# Shaping a minibinder against an Acorus DUF4283 protein

A phenylalanine sits at the heart of our site, on a beta strand whose backbone is open to pairing with a partner. It belongs to our target, a DUF4283 domain-containing protein from Acorus.

Here is the target: MEQERLSSIPVWVRLPNLPLHLWEEDCLSRIGSTIGVPLYADSATLQCRRAAYARICVEVQASKALPDSFLVDIAPGRRETFKVDYD

And here is the starting minibinder, 63 residues long: MLKFFLVEVVKKDDNGDDVVIKPLPIIYNPDSEFSLKDLLREVFKELKNEFGDDIEFVLYEIN

This is the structural model for those sequences.
Amino acid sequence: MEQERLSSIPVWVRLPNLPLHLWEEDCLSRIGSTIGVPLYADSATLQCRRAAYARICVEVQASKALPDSFLVDIAPGRRETFKVDYD
Amino acid sequence: MLKFFLVEVVKKDDNGDDVVIKPLPIIYNPDSEFSLKDLLREVFKELKNEFGDDIEFVLYEIN
């Protein structure tokens, strides 16, 4: 009777004003991993053609609470919060 | 090298089940003058101010 009922779907995620040093594929993958399973970034993100936001596709579980922000401690004494938007 | 964490704020619902009410990713710089422990202490204090003292925290490191 026990059956896996978790469904997952791909969701596009926008990261407005993401600091540019976090646009590296490894960093984007790890940010995506805090949300779900990272799949890929769009071409404008990989080519840095659009500065306003990075955009990545993440596979998420339908029942899971999703972050709407994340915290970055980049430099001594500097802590900033950034939005996460879902399409 | 940056370290990536997920903090989950957890609260009991009316059935006694744990519910994640806020997932919060954290990107930590180990070269910071503040230790991870000190950063998390401040973050947990702010989250308790926002959600009340009857919450719990679960921490995951993201590789």

That phenylalanine is target F70. The binder's second strand lies alongside it, with P25 and I27 making backbone hydrogen bonds to target L71 and D73. Binder F4 rests on a target helix, and the binder's own helix faces target R79. Every structure and outcome here is computed rather than measured.

## 1. N29->R and I62->L

With N29->R and I62->L, the design behaves as a weaker predicted binder than the start. Both positions lie in binder loops. The long arginine reaches target D73, A75 and P76, where asparagine only grazes D73, while L62 keeps target T34 but loses S33. Added contact is no guarantee, and we keep the starting design.

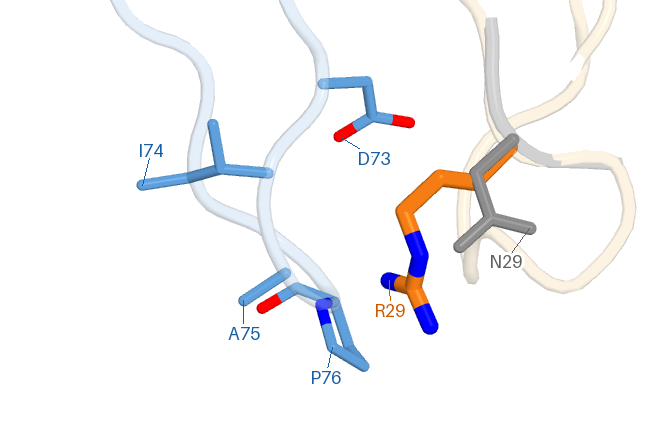
Binder N29->R beside target D73, A75 and P76, with the old side chain gray, the new one orange and target residues blue. The close-ups each come from a single predicted structure, whose polar contacts are dashed; the text follows the consensus of the predictions, so the two can differ.

## 2. I27->V and N63->D

Grafting on I27->V and N63->D leaves the predicted grip about unchanged. The shorter valine preserves the strand pairing but loses target I31 and F70, while the terminal D63 gains a backbone hydrogen bond to target R30. These effects may cancel, or both may be small. Neither mutation is kept.

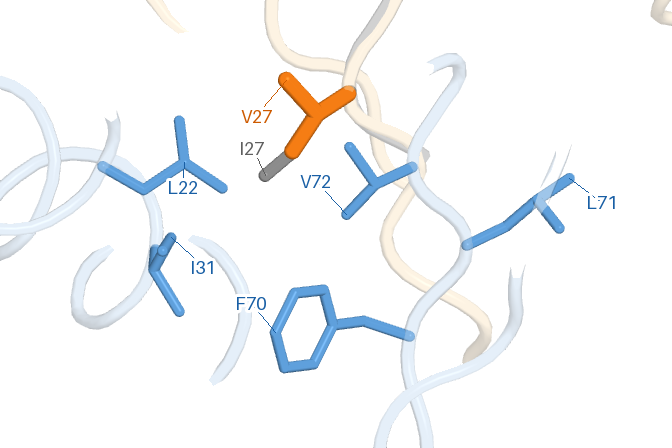
Binder I27->V among target L22, I31, F70, L71 and V72.

## 3. E33->D and F34->I

The design with E33->D and F34->I is expected to bind more avidly than the start. In this binder loop, the shorter acid still rests on target P76. Position 34 gives up target G77 and just brushes D73, and binder Y28 settles against that same aspartate. Perhaps smaller side chains let the loop sit better. We carry both forward.

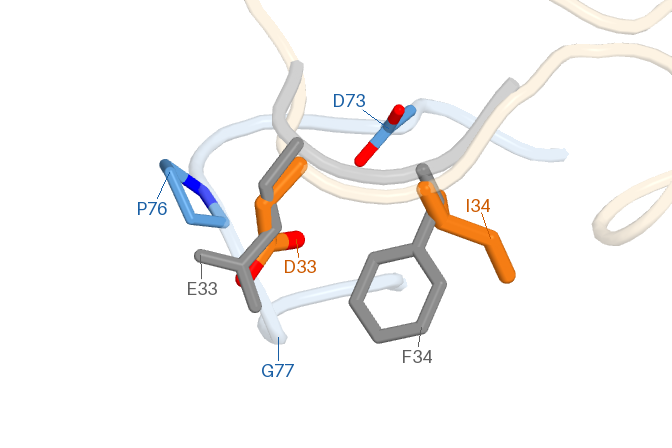
Binder E33->D and F34->I near target D73, P76 and G77.

## 4. V10->I, L24->F and I26->V

For V10->I, L24->F and I26->V, the direction of predicted binding is upward. On the pairing strand, L24 only skims target S69, F70 and L71, whereas the broad phenylalanine ring lies against all three. Binder V26 still meets target L71, and position 10 has no lasting contact. Elsewhere, binder I34 gains target R79 as binder Y28 eases off target D73. The ring is a plausible cause, though not an isolated one, and all three mutations stay.

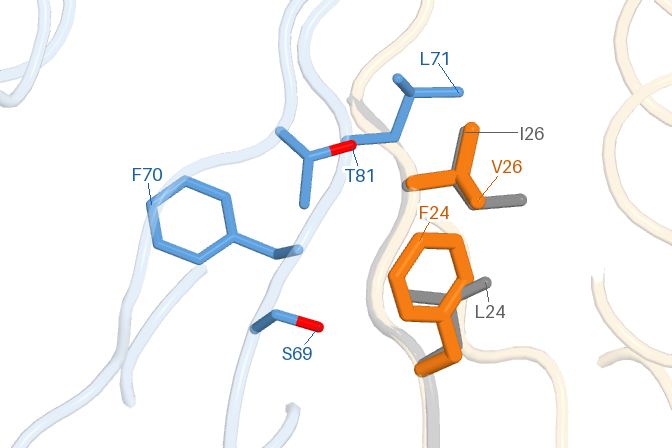
Binder L24->F and I26->V beside target S69, F70, L71 and T81.

## 5. F24->M and V26->T

Applied to the best design so far, F24->M and V26->T strongly disfavor predicted binding. Methionine holds only target F70, and polar threonine hardly reaches target L71. The salt bridge from binder K22 to target D68 also goes, as does binder I34's contact with target R79. This stretch seems to want broad nonpolar cover, and we drop the pair.

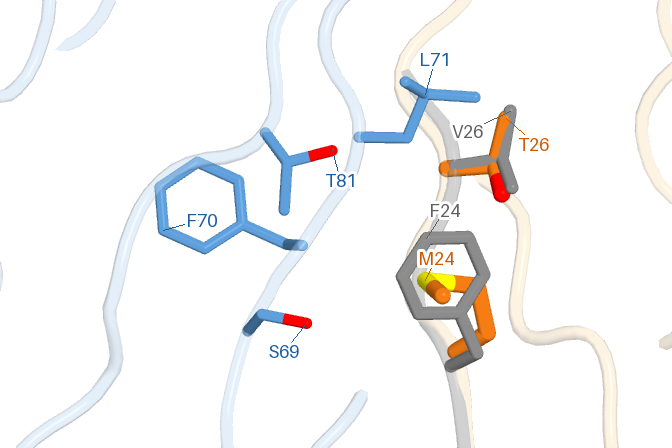
Binder F24->M and V26->T beside target S69, F70, L71 and T81.

## 6. V26->I and D33->K

With V26->I and D33->K, we get a poorer predicted binder than the best design so far. Position 26 touches target L71 either way. Lysine stays on target P76 but loses aspartate's hydrogen bond to the G77 backbone, and binder I34 leaves target R79. A positive charge may be unwelcome so near that arginine.

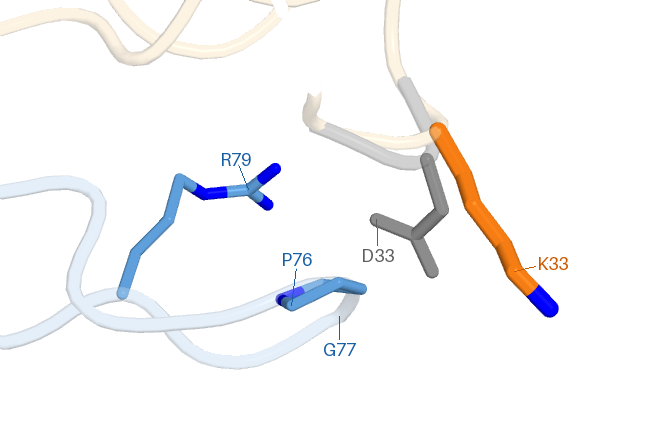
Binder D33->K near target P76, G77 and R79.

## 7. D33->V and L39->Y

Adding D33->V and L39->Y loosens the modelled grip. From the binder's helix, tyrosine keeps target L71 and R79 and adds a hydrogen bond to the D73 backbone, while binder E46 gains a salt bridge to target R79. But valine loses target P76 and the bond to G77, and binder I34 again leaves the arginine. The loop's losses may outweigh the helix's gains.

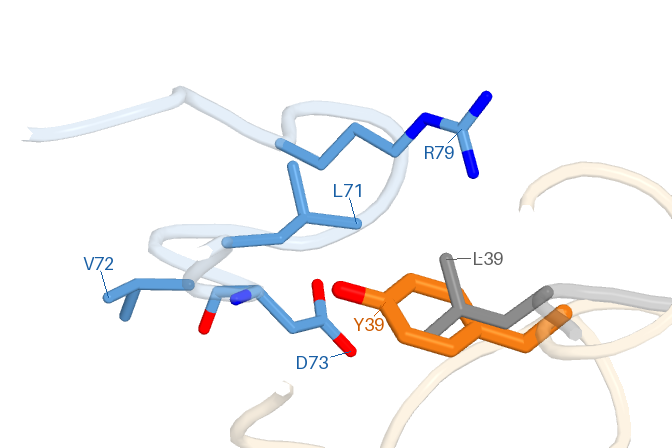
Binder L39->Y beside target L71, V72, D73 and R79.

## 8. F5->A and I62->T

The design with F5->A and I62->T is expected to bind far less avidly than the best design so far. Beforehand, F5 on the first strand only grazes target T34, and I62 leans on target R30. Afterward, the binder cannot be placed reliably, so we have no new contacts to read. Removing hydrophobic bulk might unsettle its fold.

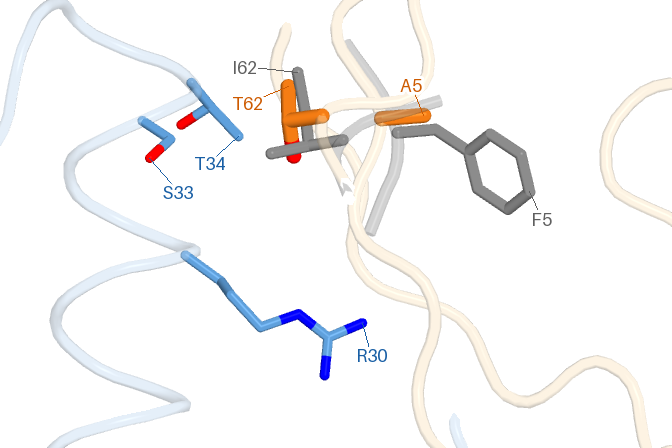
Binder I62->T and F5->A with target R30, S33 and T34.

## 9. F4->L and N29->H

With F4->L and N29->H, predicted binding heads sharply downward. The F4 ring covers C27, R30 and I31 on the target helix; leucine meets R30 and T34 instead, and binder I62 shifts from target R30 to T34. Histidine, like asparagine, makes only glancing contact. Uncovering the nonpolar patch is a likely cost, though the two mutations are not separated.

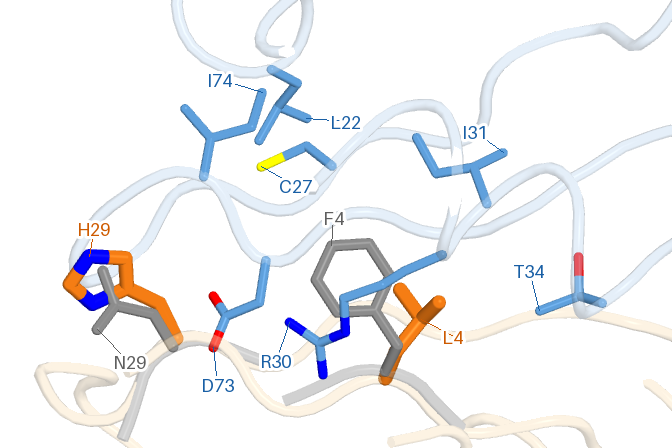
Binder F4->L and N29->H with target C27, R30, I31, T34, D73 and I74.

## 10. L59->D and Y60->R

Applied together, L59->D and Y60->R favor predicted binding. These third-strand positions make no lasting contact with the target before or after becoming charged. Nearby, binder I62 moves from target R30 to S33 and T34, but the contacts do not really explain the gain. Both mutations join the best design so far.

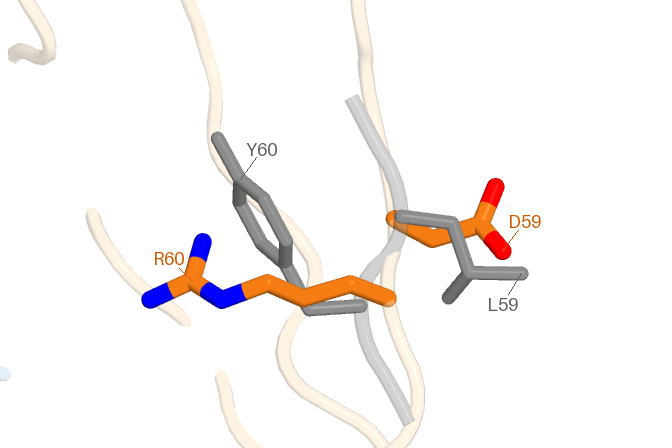
Binder Y60->R and L59->D, with no target residue close enough to draw.

## 11. L2->E and L39->D

Carrying L2->E and L39->D, the design behaves as a severely compromised binder in the prediction. Near the binder's N terminus, E2 trades a backbone hydrogen bond to target R30 for a bond to H21. Binder D39 forms a salt bridge with target R79 but abandons L71, while binder S32 and D33 lose target R79 and P76, respectively. A charge pair apparently cannot cover those losses.

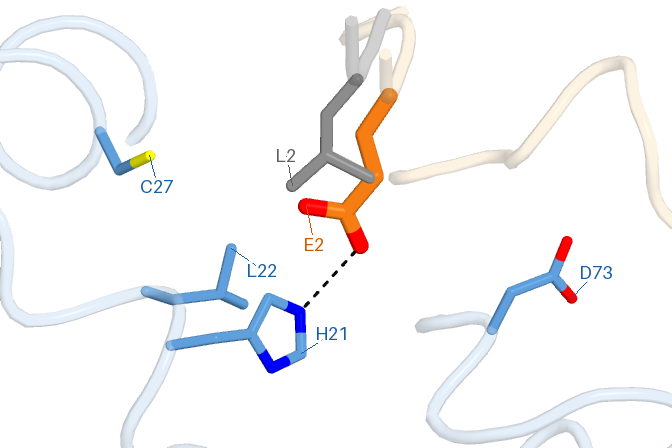
Binder L2->E near target H21, L22, C27 and D73.

## 12. K11->R and D31->G

Grafting on K11->R and D31->G leaves the computed grip much as it is. Position 11, on the first strand, stays positive and off the interface, and glycine removes only a faint loop contact with target P76. Binder I27 picks up target L22 without evident benefit, so we keep neither mutation.

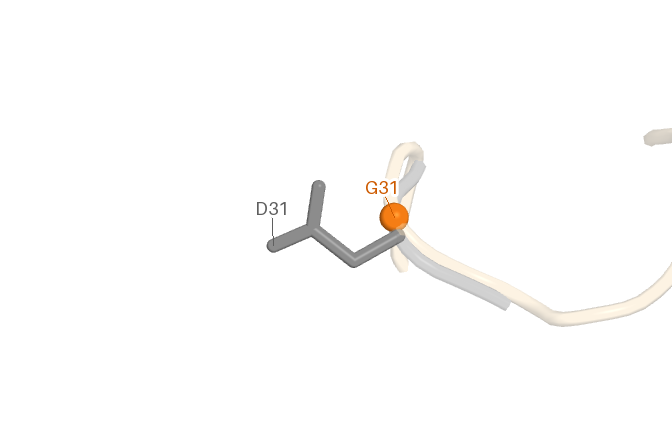
Binder D31->G, with no target residue near enough to show.

## 13. F24->I and I34->V

With F24->I and I34->V, we expect much less avid binding. Isoleucine loses the ring's hold on target S69, F70 and L71, and valine falls short of target R79. Hydrogen bonds from binder N29 to target D73 and binder S32 to target R79 vanish too. Both replacements are hydrophobic, which suggests that shape and reach matter here.

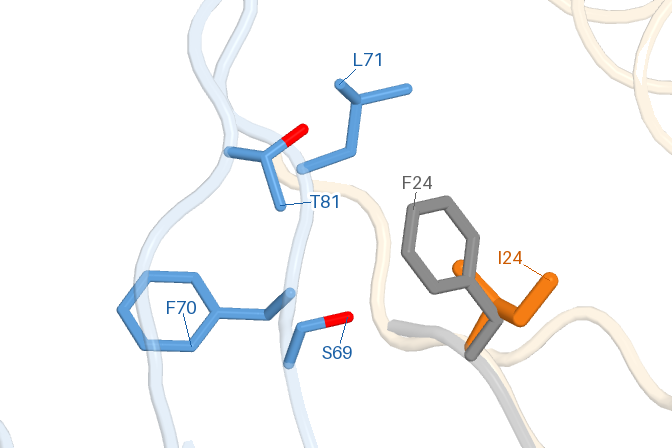
Binder F24->I beside target S69, F70, L71 and T81.

## 14. P25->E and I34->V

For P25->E and I34->V, predicted binding points steeply downward. Proline nestles among target T34, P67 and F70 while its backbone pairs with L71, and binder I34 rests on target R79. The mutated binder has no trustworthy placement. Putting a charge in that largely nonpolar niche is probably costly, though the shorter valine may contribute.

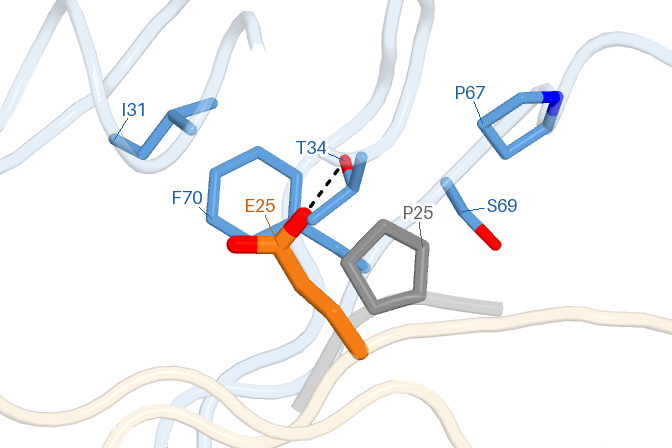
Binder P25->E with target I31, T34, P67, S69 and F70.

## 15. Y28->F and L39->V

Applied to the best design so far, Y28->F and L39->V disfavor modelled binding. On the second strand, position 28 skims target D73 with or without its hydroxyl. Valine keeps target R79 but no longer reaches L71, so leucine's extra length seems useful for spanning the two.

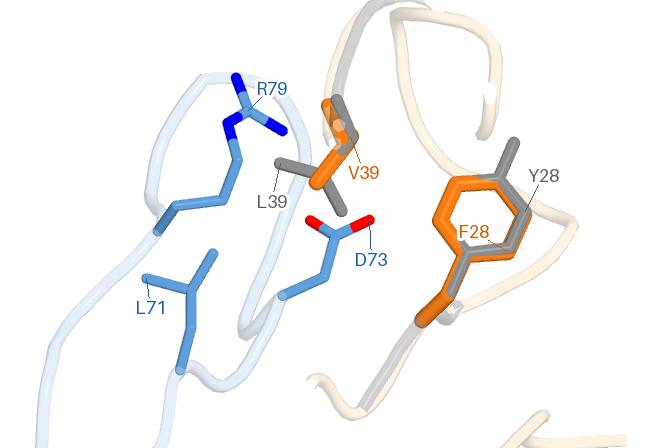
Binder L39->V and Y28->F near target L71, D73 and R79.

## 16. L2->Y, K11->R and D31->G

With L2->Y, K11->R and D31->G, we have a predicted binder roughly equivalent to the best design so far. Tyrosine keeps the backbone bond to target R30, lies against H21 and L22, and hydrogen-bonds to H21, while binder V26 loses target L71. The other two mutations are neutral as a pair in design 12, so tyrosine appears to add little. None is kept.

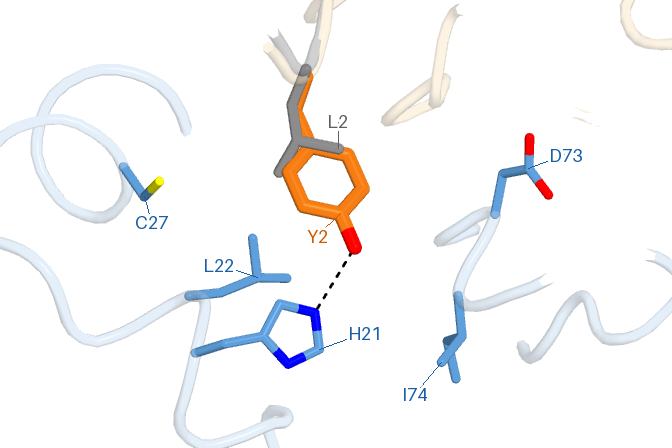
Binder L2->Y near target H21, L22, C27, D73 and I74.

## 17. L2->Q and F24->T

Introducing L2->Q and F24->T loosens the predicted grip. Glutamine, like glutamate earlier, exchanges target R30 for H21. Small, polar threonine merely brushes target S69, and binder L39 slips off target L71. Once again, leaving the target strand uncovered is a plausible explanation.

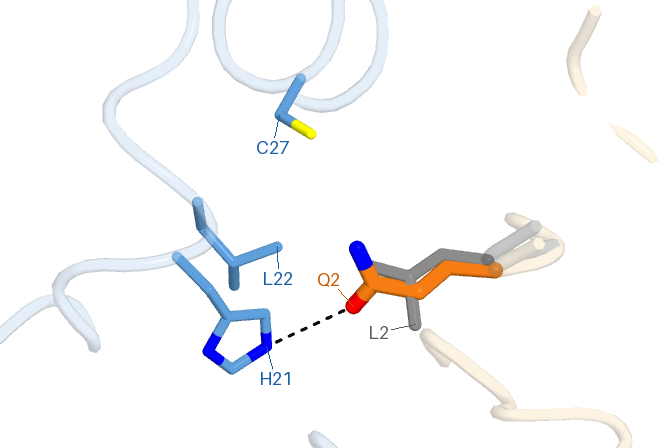
Binder L2->Q near target H21, L22 and C27.

## 18. F24->L, D33->K and R60->K

The design with F24->L, D33->K and R60->K is expected to bind less avidly than the best design so far. Leucine retains only target F70. Binder D33, though close to the like charge of target D73, bonds to target G77 and forms a salt bridge with R79; lysine does neither, and neighboring loop contacts fall away. Position 60 stays off the interface, so the strand and loop probably share the cost.

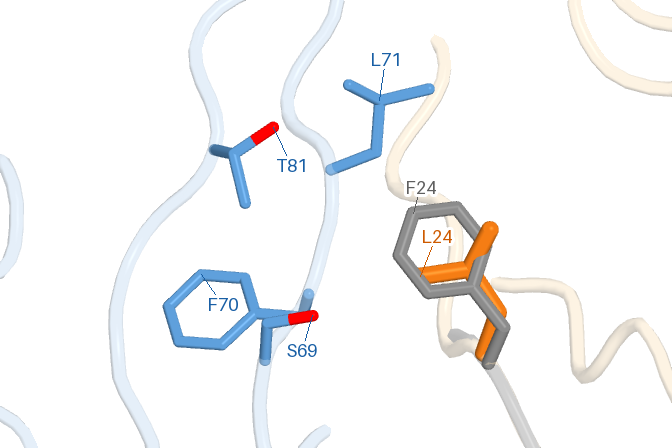
Binder F24->L beside target S69, F70, L71 and T81.

## What this target wants

The best overall is design 10, predicted to bind far better than the start, with a confidently modelled interface. It carries V10->I, L24->F, I26->V, E33->D, F34->I, L59->D and Y60->R.

Here is its sequence: MLKFFLVEVIKKDDNGDDVVIKPFPVIYNPDSDISLKDLLREVFKELKNEFGDDIEFVDREIN

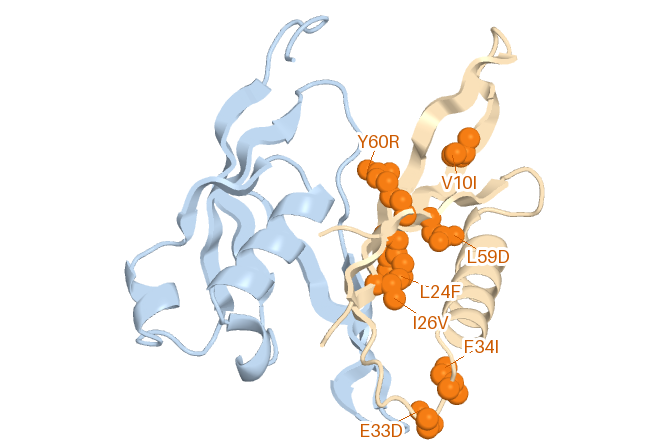
The whole final complex, with the target pale blue, the binder pale orange and side chains that differ from the start as orange spheres.

The predictions favor a binder strand paired with target L71 and D73 and lined with nonpolar side chains: an aromatic ring at binder position 24, proline at 25, and branched hydrophobic residues at 26 and 27. On either side, they favor binder F4 over target C27 and I31, and binder L39 spanning target L71 and R79. In the binder's loop, they favor aspartate at 33 and isoleucine at 34 facing target R79, supported by hydrogen bonds from binder N29 and S32. Binder D59 and R60 help as a pair, for unclear reasons.

Because the mutations come in groups, each preference is an inference. With that caution, the predictions advise against removing the binder's rings at 4 or 24, putting a charge at 25, replacing the acid at 33 with lysine or valine, swapping out L39, or trimming F5 and I62 together.